A nanobody against a Nocardiaceae deaminase

A phenylalanine sits on one of the target's helices, in a site that also offers alanines, a tyrosine, two arginines and a string of acidic residues. The target is 2-iminobutanoate/2-iminopropanoate deaminase from Nocardiaceae, and our binder is a 125-residue nanobody. Every structure and binding effect we discuss is computed, and none is measured.

Here is the target: MSAPRFPAARHGGGLLFTSGLAAIDPVTMTPSVTDFDEQAAEVFRQLDTALGEAGSTREQVLKLDCYLADRQWFPAWNAAFAAYFPTAAPARTTTVTTLPIDGLLIEIQAIAVAAS

And here is the starting nanobody: QVQLQESGGGTVQPGGSLKLSCSAAPETPLIDYSVGWFRQAPGQEREFVAGIVAFSTKPYYADSVKGRFTISRDNAMNAVYLQMNSVKAEDTAVYYCAADRFLARLYDRNGYKYWGQGTQVTVSS

We number residues sequentially along each chain, without an antibody numbering scheme. Mutations are always in the binder, and each trial is built on and compared with the best design so far, which we call the template.

Trial 1 is p.Asp32Gln+p.Phe55Pro. Asp32, in CDR1, forms a salt bridge with target Arg58, while Phe55, in CDR2, rests against the target's phenylalanine, Phe44, along with Ala80, Ala83 and Tyr84. The change seems to hurt predicted binding badly. The variant has no reliable placement on the target. We have removed both a charge pair and a large hydrophobic side chain, and cannot yet separate their effects.

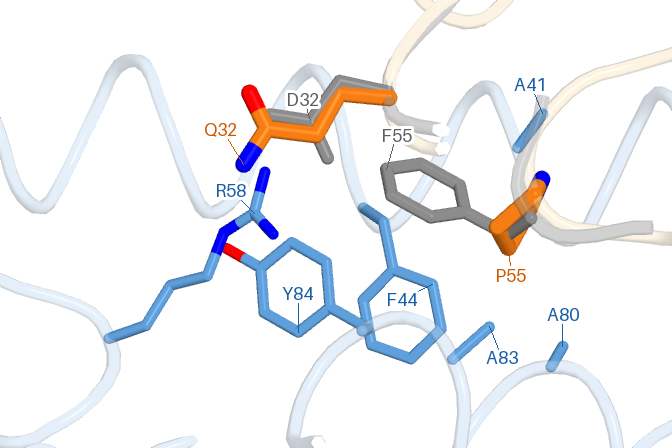
The p.Asp32Gln+p.Phe55Pro variant laid onto the template's pose near target Phe44, Arg58 and Tyr84, with old side chains gray, new ones orange and target residues blue. The close-ups each come from a single predicted structure, whose polar contacts are dashed; only those that persist from model to model count as bonds in the text.

Trial 2 is p.Arg101Ile. This CDR3 arginine pairs with target Asp48, though it also lies near the like charge of target Arg58. Carrying isoleucine, the binder is predicted to bind far worse than the template. No dependable pose emerges. A branched, greasy residue is probably a poor substitute for a long, flexible cation in these charged surroundings.

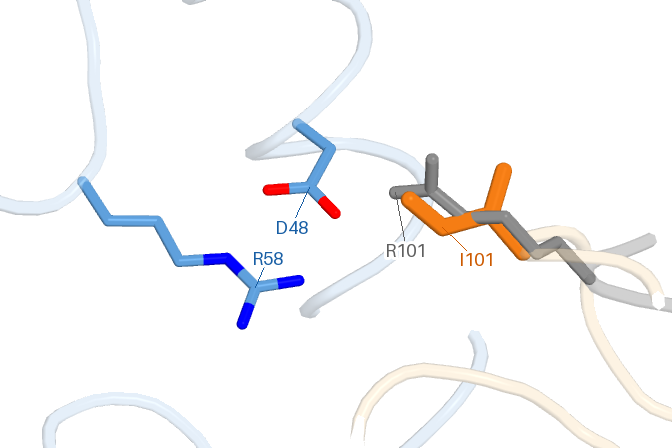
The p.Arg101Ile mutation beside target Asp48 and Arg58.

Trial 3 is p.Ala54Ile+p.Leu106Asn. Ala54 in CDR2 just grazes target Ala41, and Leu106 in CDR3 only brushes target Glu38. With this pair, the modelled binder appears to bind much less tightly. Its position is uncertain, and such light contacts explain little. Isoleucine may crowd the helix, or asparagine may unsettle CDR3.

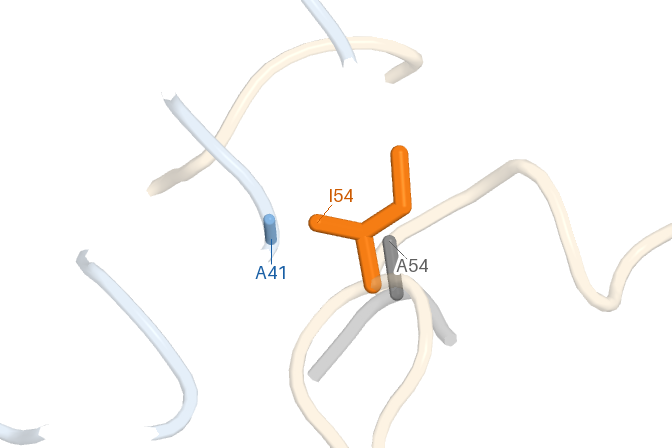
The p.Ala54Ile mutation near target Ala41, with the variant laid onto the template's pose.

Trial 4 is p.Ala54Ile+p.Phe55Val, changing both the alanine beside target Ala41 and the ring in the hydrophobic patch. In this variant, the binder's predicted hold is far weaker. We get no trustworthy complex. Valine may be too short for the patch, but the isoleucine could equally be responsible.

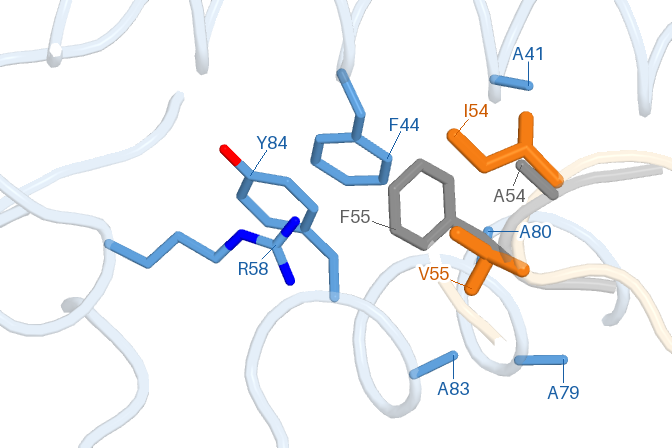
The p.Ala54Ile+p.Phe55Val variant laid onto the template's pose, facing target Ala41, Phe44, Ala80, Ala83 and Tyr84.

Trial 5 is p.Phe55Pro alone, replacing the ring that meets target Phe44, Ala80, Ala83 and Tyr84. The change seems to do great harm to computed binding. The binder finds no convincing pose, so proline by itself is enough to account for trial 1. It reaches less far and constrains the backbone, which probably leaves the patch uncovered or distorts CDR2.

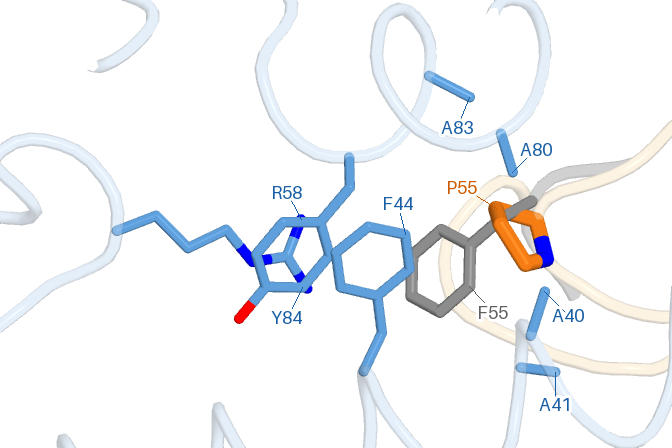
The p.Phe55Pro variant laid onto the template's pose, near target Phe44, Ala80, Ala83 and Tyr84.

Trial 6 is p.Ala54Val+p.Ser56Thr. Ala54 lightly touches target Ala41, and Ser56 lies against target Asp37 and hydrogen-bonds to it. Carrying both mutations, the binder is expected to bind far worse than the template. Its placement is unresolved. Both new residues branch close to the backbone, where room may be scarce. Every enlargement of Ala54 has now fared badly, though always alongside another mutation.

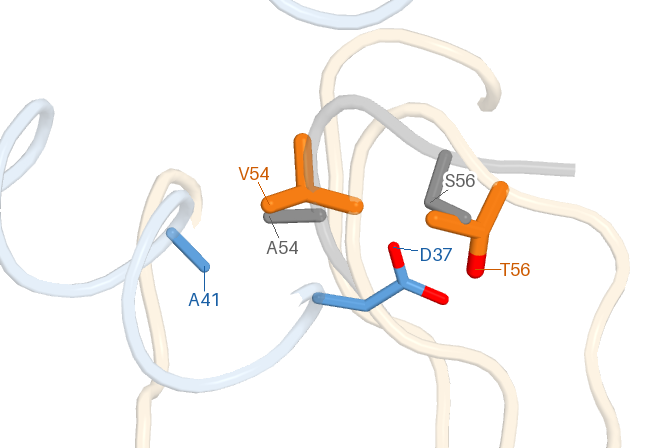
The p.Ala54Val+p.Ser56Thr mutations beside target Asp37 and Ala41.

Trial 7 is p.Asp32Gln+p.Leu106Val. We give up the salt bridge from Asp32 to target Arg58 and shorten the leucine that skims target Glu38. With these mutations, the binder appears to bind more tightly in the prediction, and it becomes the template. Gln32 only grazes target Arg58, Ala83 and Pro86, and Val106 makes no lasting contact. The gains lie elsewhere: binder Tyr60 now lies against target Asp37 and hydrogen-bonds to it, and binder Arg105 bonds to the backbone of target Ser32. The loops may be settling better, though we cannot credit either mutation alone.

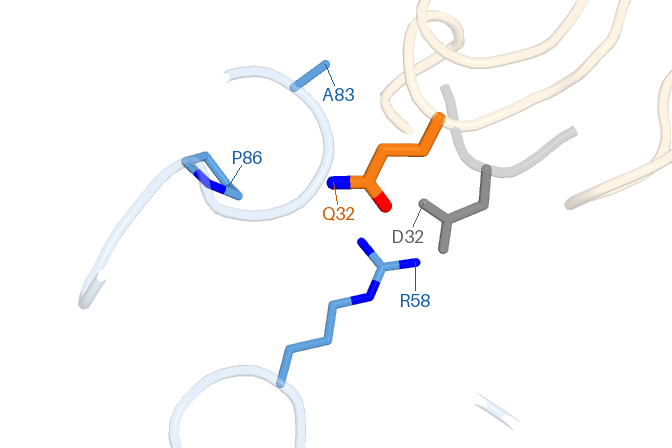
The p.Asp32Gln mutation near target Arg58, Ala83 and Pro86.

Trial 8 is p.Tyr60His+p.Ala104Tyr. Tyr60 in CDR2 hydrogen-bonds to target Asp35 and Asp37, and Ala104 in CDR3 nestles against target Val33 and Glu38. In this variant, the computed hold on the target is much weaker. No clear binding arrangement remains. Histidine may fall short of the aspartates, and tyrosine may overfill the space that alanine occupies.

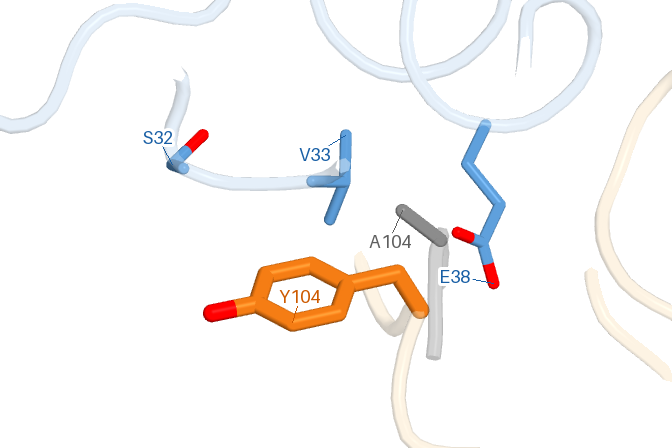
The p.Ala104Tyr mutation near target Ser32, Val33 and Glu38.

Trial 9 is p.Arg105Ser. This CDR3 arginine bonds to the backbone of target Ser32 and leans on Val33. The change seems to damage predicted binding severely. The binder cannot be placed with confidence. Serine is presumably too short to supply either contact, and we also lose a positive charge near an acidic surface.

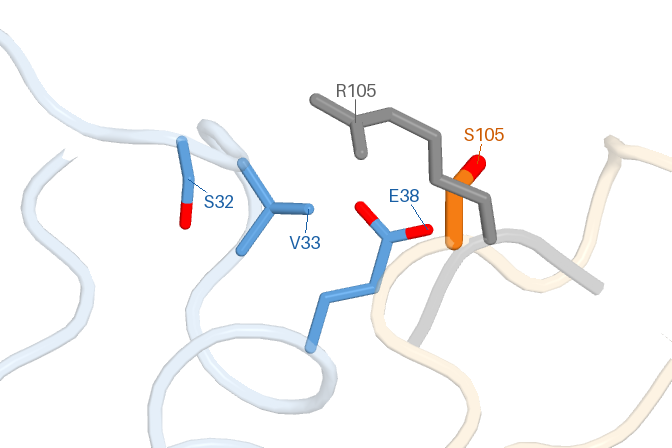
The p.Arg105Ser mutation beside target Ser32, Val33 and Glu38.

Trial 10 is p.Tyr60Arg+p.Arg101Lys. Tyr60 bonds to target Asp35 and Asp37. Arg101, in the current template, sits near target Arg58 without its earlier bridge to Asp48. Carrying the pair, the binder is predicted to bind better, and we keep both mutations. Arg60 forms salt bridges with both aspartates and touches target Glu38, while Lys101 remains near Arg58. Matching a cation to the acidic cluster is an appealing explanation, but the lysine may contribute too.

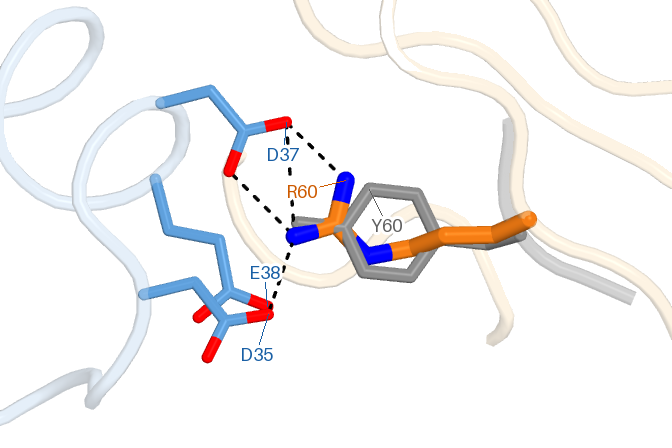
The p.Tyr60Arg mutation facing target Asp35, Asp37 and Glu38.

Trial 11 is p.Phe55Leu+p.Tyr107Arg. Phe55 now contacts target Ala41 as well as Phe44, Ala80, Ala83 and Tyr84, whereas Tyr107 in CDR3 has no stable partner. With these mutations, the modelled binder appears to bind more tightly, giving us a new template. Leu55 keeps all those contacts except Ala41, and Arg107 makes no persistent contact. Binder Lys101 gains a bridge to target Asp48, and binder Phe102 reaches target Tyr84. Leucine seems to have the reach that proline and valine lack, so an aromatic ring is optional here. The added positive charge may also help at a distance.

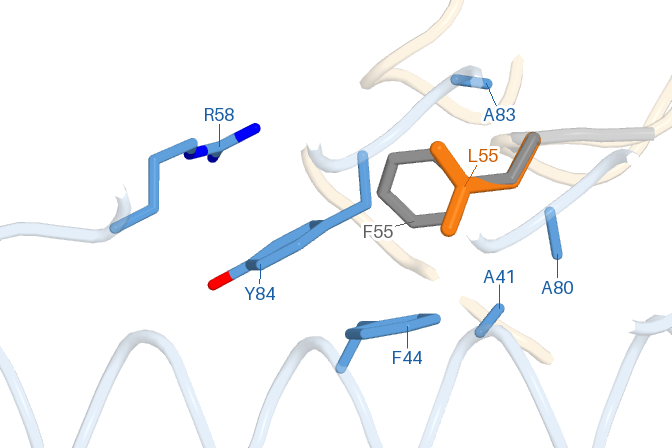
The p.Phe55Leu mutation against target Phe44, Ala80, Ala83 and Tyr84.

Trial 12 is p.Ser34Thr+p.Arg60Tyr. Ser34 in CDR1 has no regular contact with the target, and Arg60 bridges target Asp35 and Asp37. In this variant, the predicted hold is essentially unchanged, so the template stays. Thr34 also stays clear, and Tyr60 hydrogen-bonds to Asp35. Binder Lys58 gains contact with target Asp37 and the Val106 backbone bonds to target Glu38, while Gln32 loses a bond it has acquired to the backbone of target Ala83. These shifts may cancel, which cautions us against crediting Arg60 alone in trial 10.

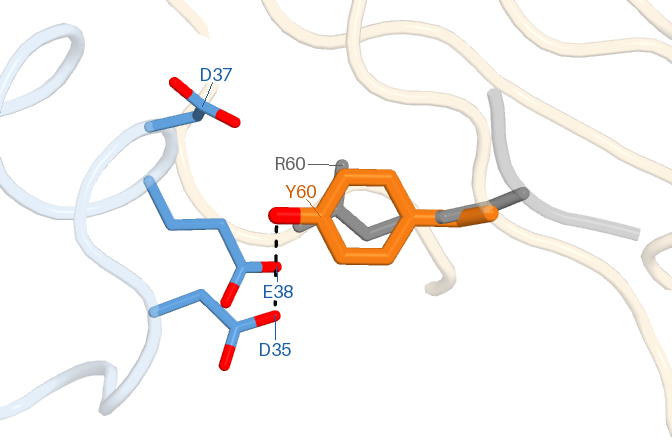
The p.Arg60Tyr mutation beside target Asp35, Asp37 and Glu38.

Trial 13 is p.Phe102Leu. This CDR3 ring lies against target Phe44, Arg45, Asp48 and Tyr84. The change seems to help predicted binding, and we carry it forward. Leu102 touches only Phe44 and Arg45. Binder Ile31 also loses contact with target Ala83, and Lys101 loses its bridge to Asp48. The contacts do not explain the gain; perhaps the smaller, more flexible side chain fits with less strain.

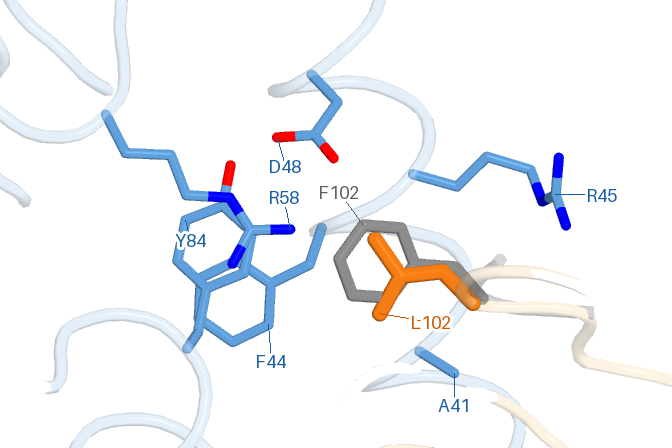
The p.Phe102Leu mutation near target Phe44, Arg45, Asp48 and Tyr84.

Trial 14 is p.Leu102Phe+p.Ala104Ser. Leu102 rests on target Phe44 and Arg45, and Ala104 on target Val33 and Glu38. Carrying these mutations, the binder is expected to bind worse than the template. Phe102 recovers its contacts with Asp48 and Tyr84, the Lys101 bridge returns, and Ser104 keeps alanine's neighbors. Undoing the previous gain could account for the result, so serine's own effect is unclear.

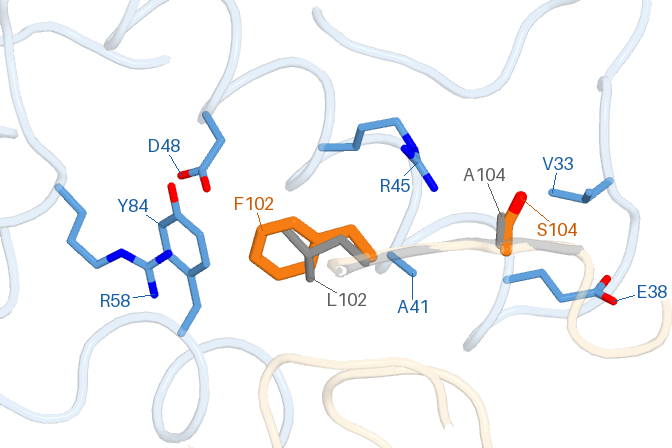
The p.Leu102Phe+p.Ala104Ser mutations among target Val33, Glu38, Arg45, Asp48 and Tyr84.

Trial 15 is p.Ala104Tyr alone, at the methyl group that meets target Val33 and Glu38. With tyrosine, the binder appears to bind far less tightly in the prediction. Tyr104 keeps both contacts and adds target Glu42, and binder Arg60 gains a bridge to Glu38. The extra contacts do not account for the loss. The ring may be too bulky for this spot, which would also fit trial 8.

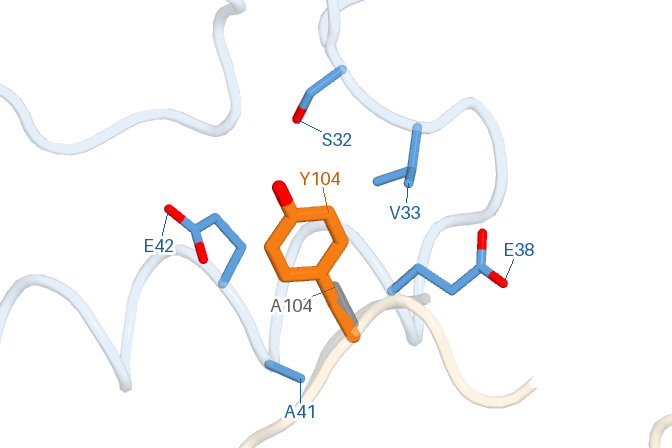
The p.Ala104Tyr mutation near target Val33, Glu38 and Glu42.

Our best design is therefore the one from trial 13, carrying p.Asp32Gln+p.Phe55Leu+p.Tyr60Arg+p.Arg101Lys+p.Phe102Leu+p.Leu106Val+p.Tyr107Arg. It is predicted to bind far better than the starting nanobody, with a confidently modelled interface.

Its sequence is: QVQLQESGGGTVQPGGSLKLSCSAAPETPLIQYSVGWFRQAPGQEREFVAGIVALSTKPRYADSVKGRFTISRDNAMNAVYLQMNSVKAEDTAVYYCAADKLLARVRDRNGYKYWGQGTQVTVSS

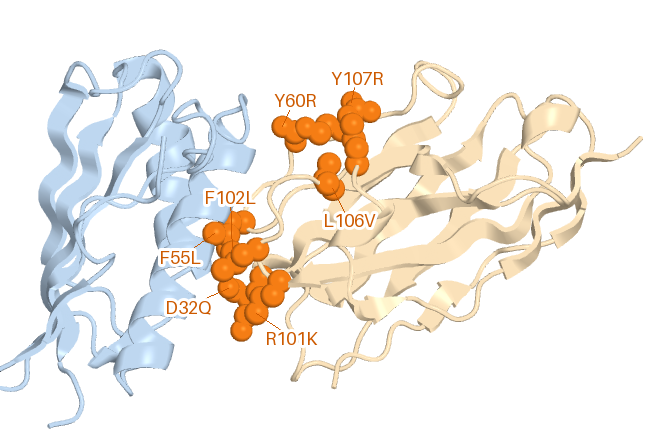
The whole final complex, with the target pale blue, the binder pale orange and side chains that differ from the start as orange spheres.

So what does this target want? The predictions favor medium-sized hydrophobic residues around target Phe44: binder Leu55 covering it along with Ala80, Ala83 and Tyr84, and Leu102 meeting it beside Arg45. At the acidic end, they favor cations and hydrogen-bond donors. Binder Lys58 pairs with target Asp35, Ser56 bonds to Asp37, and Arg60 bridges both, although tyrosine at 60 can do about as well. Binder Val53 lies against target Asp37 and Glu38.

They also favor a small residue at binder position 104, a long arginine at 105 to reach target Ser32 and Val33, and a flexible cation at 101, even without a steady salt bridge. A neutral Gln32 serves beside target Arg58, bonding to it and to the Ala83 backbone. The predictions argue against proline at 55, isoleucine at 101, tyrosine at 104 and serine at 105, and, less certainly, against branched residues at 54 to 56 that fork right next to the backbone. On this surface, they often favor a side chain that fits over one that touches more.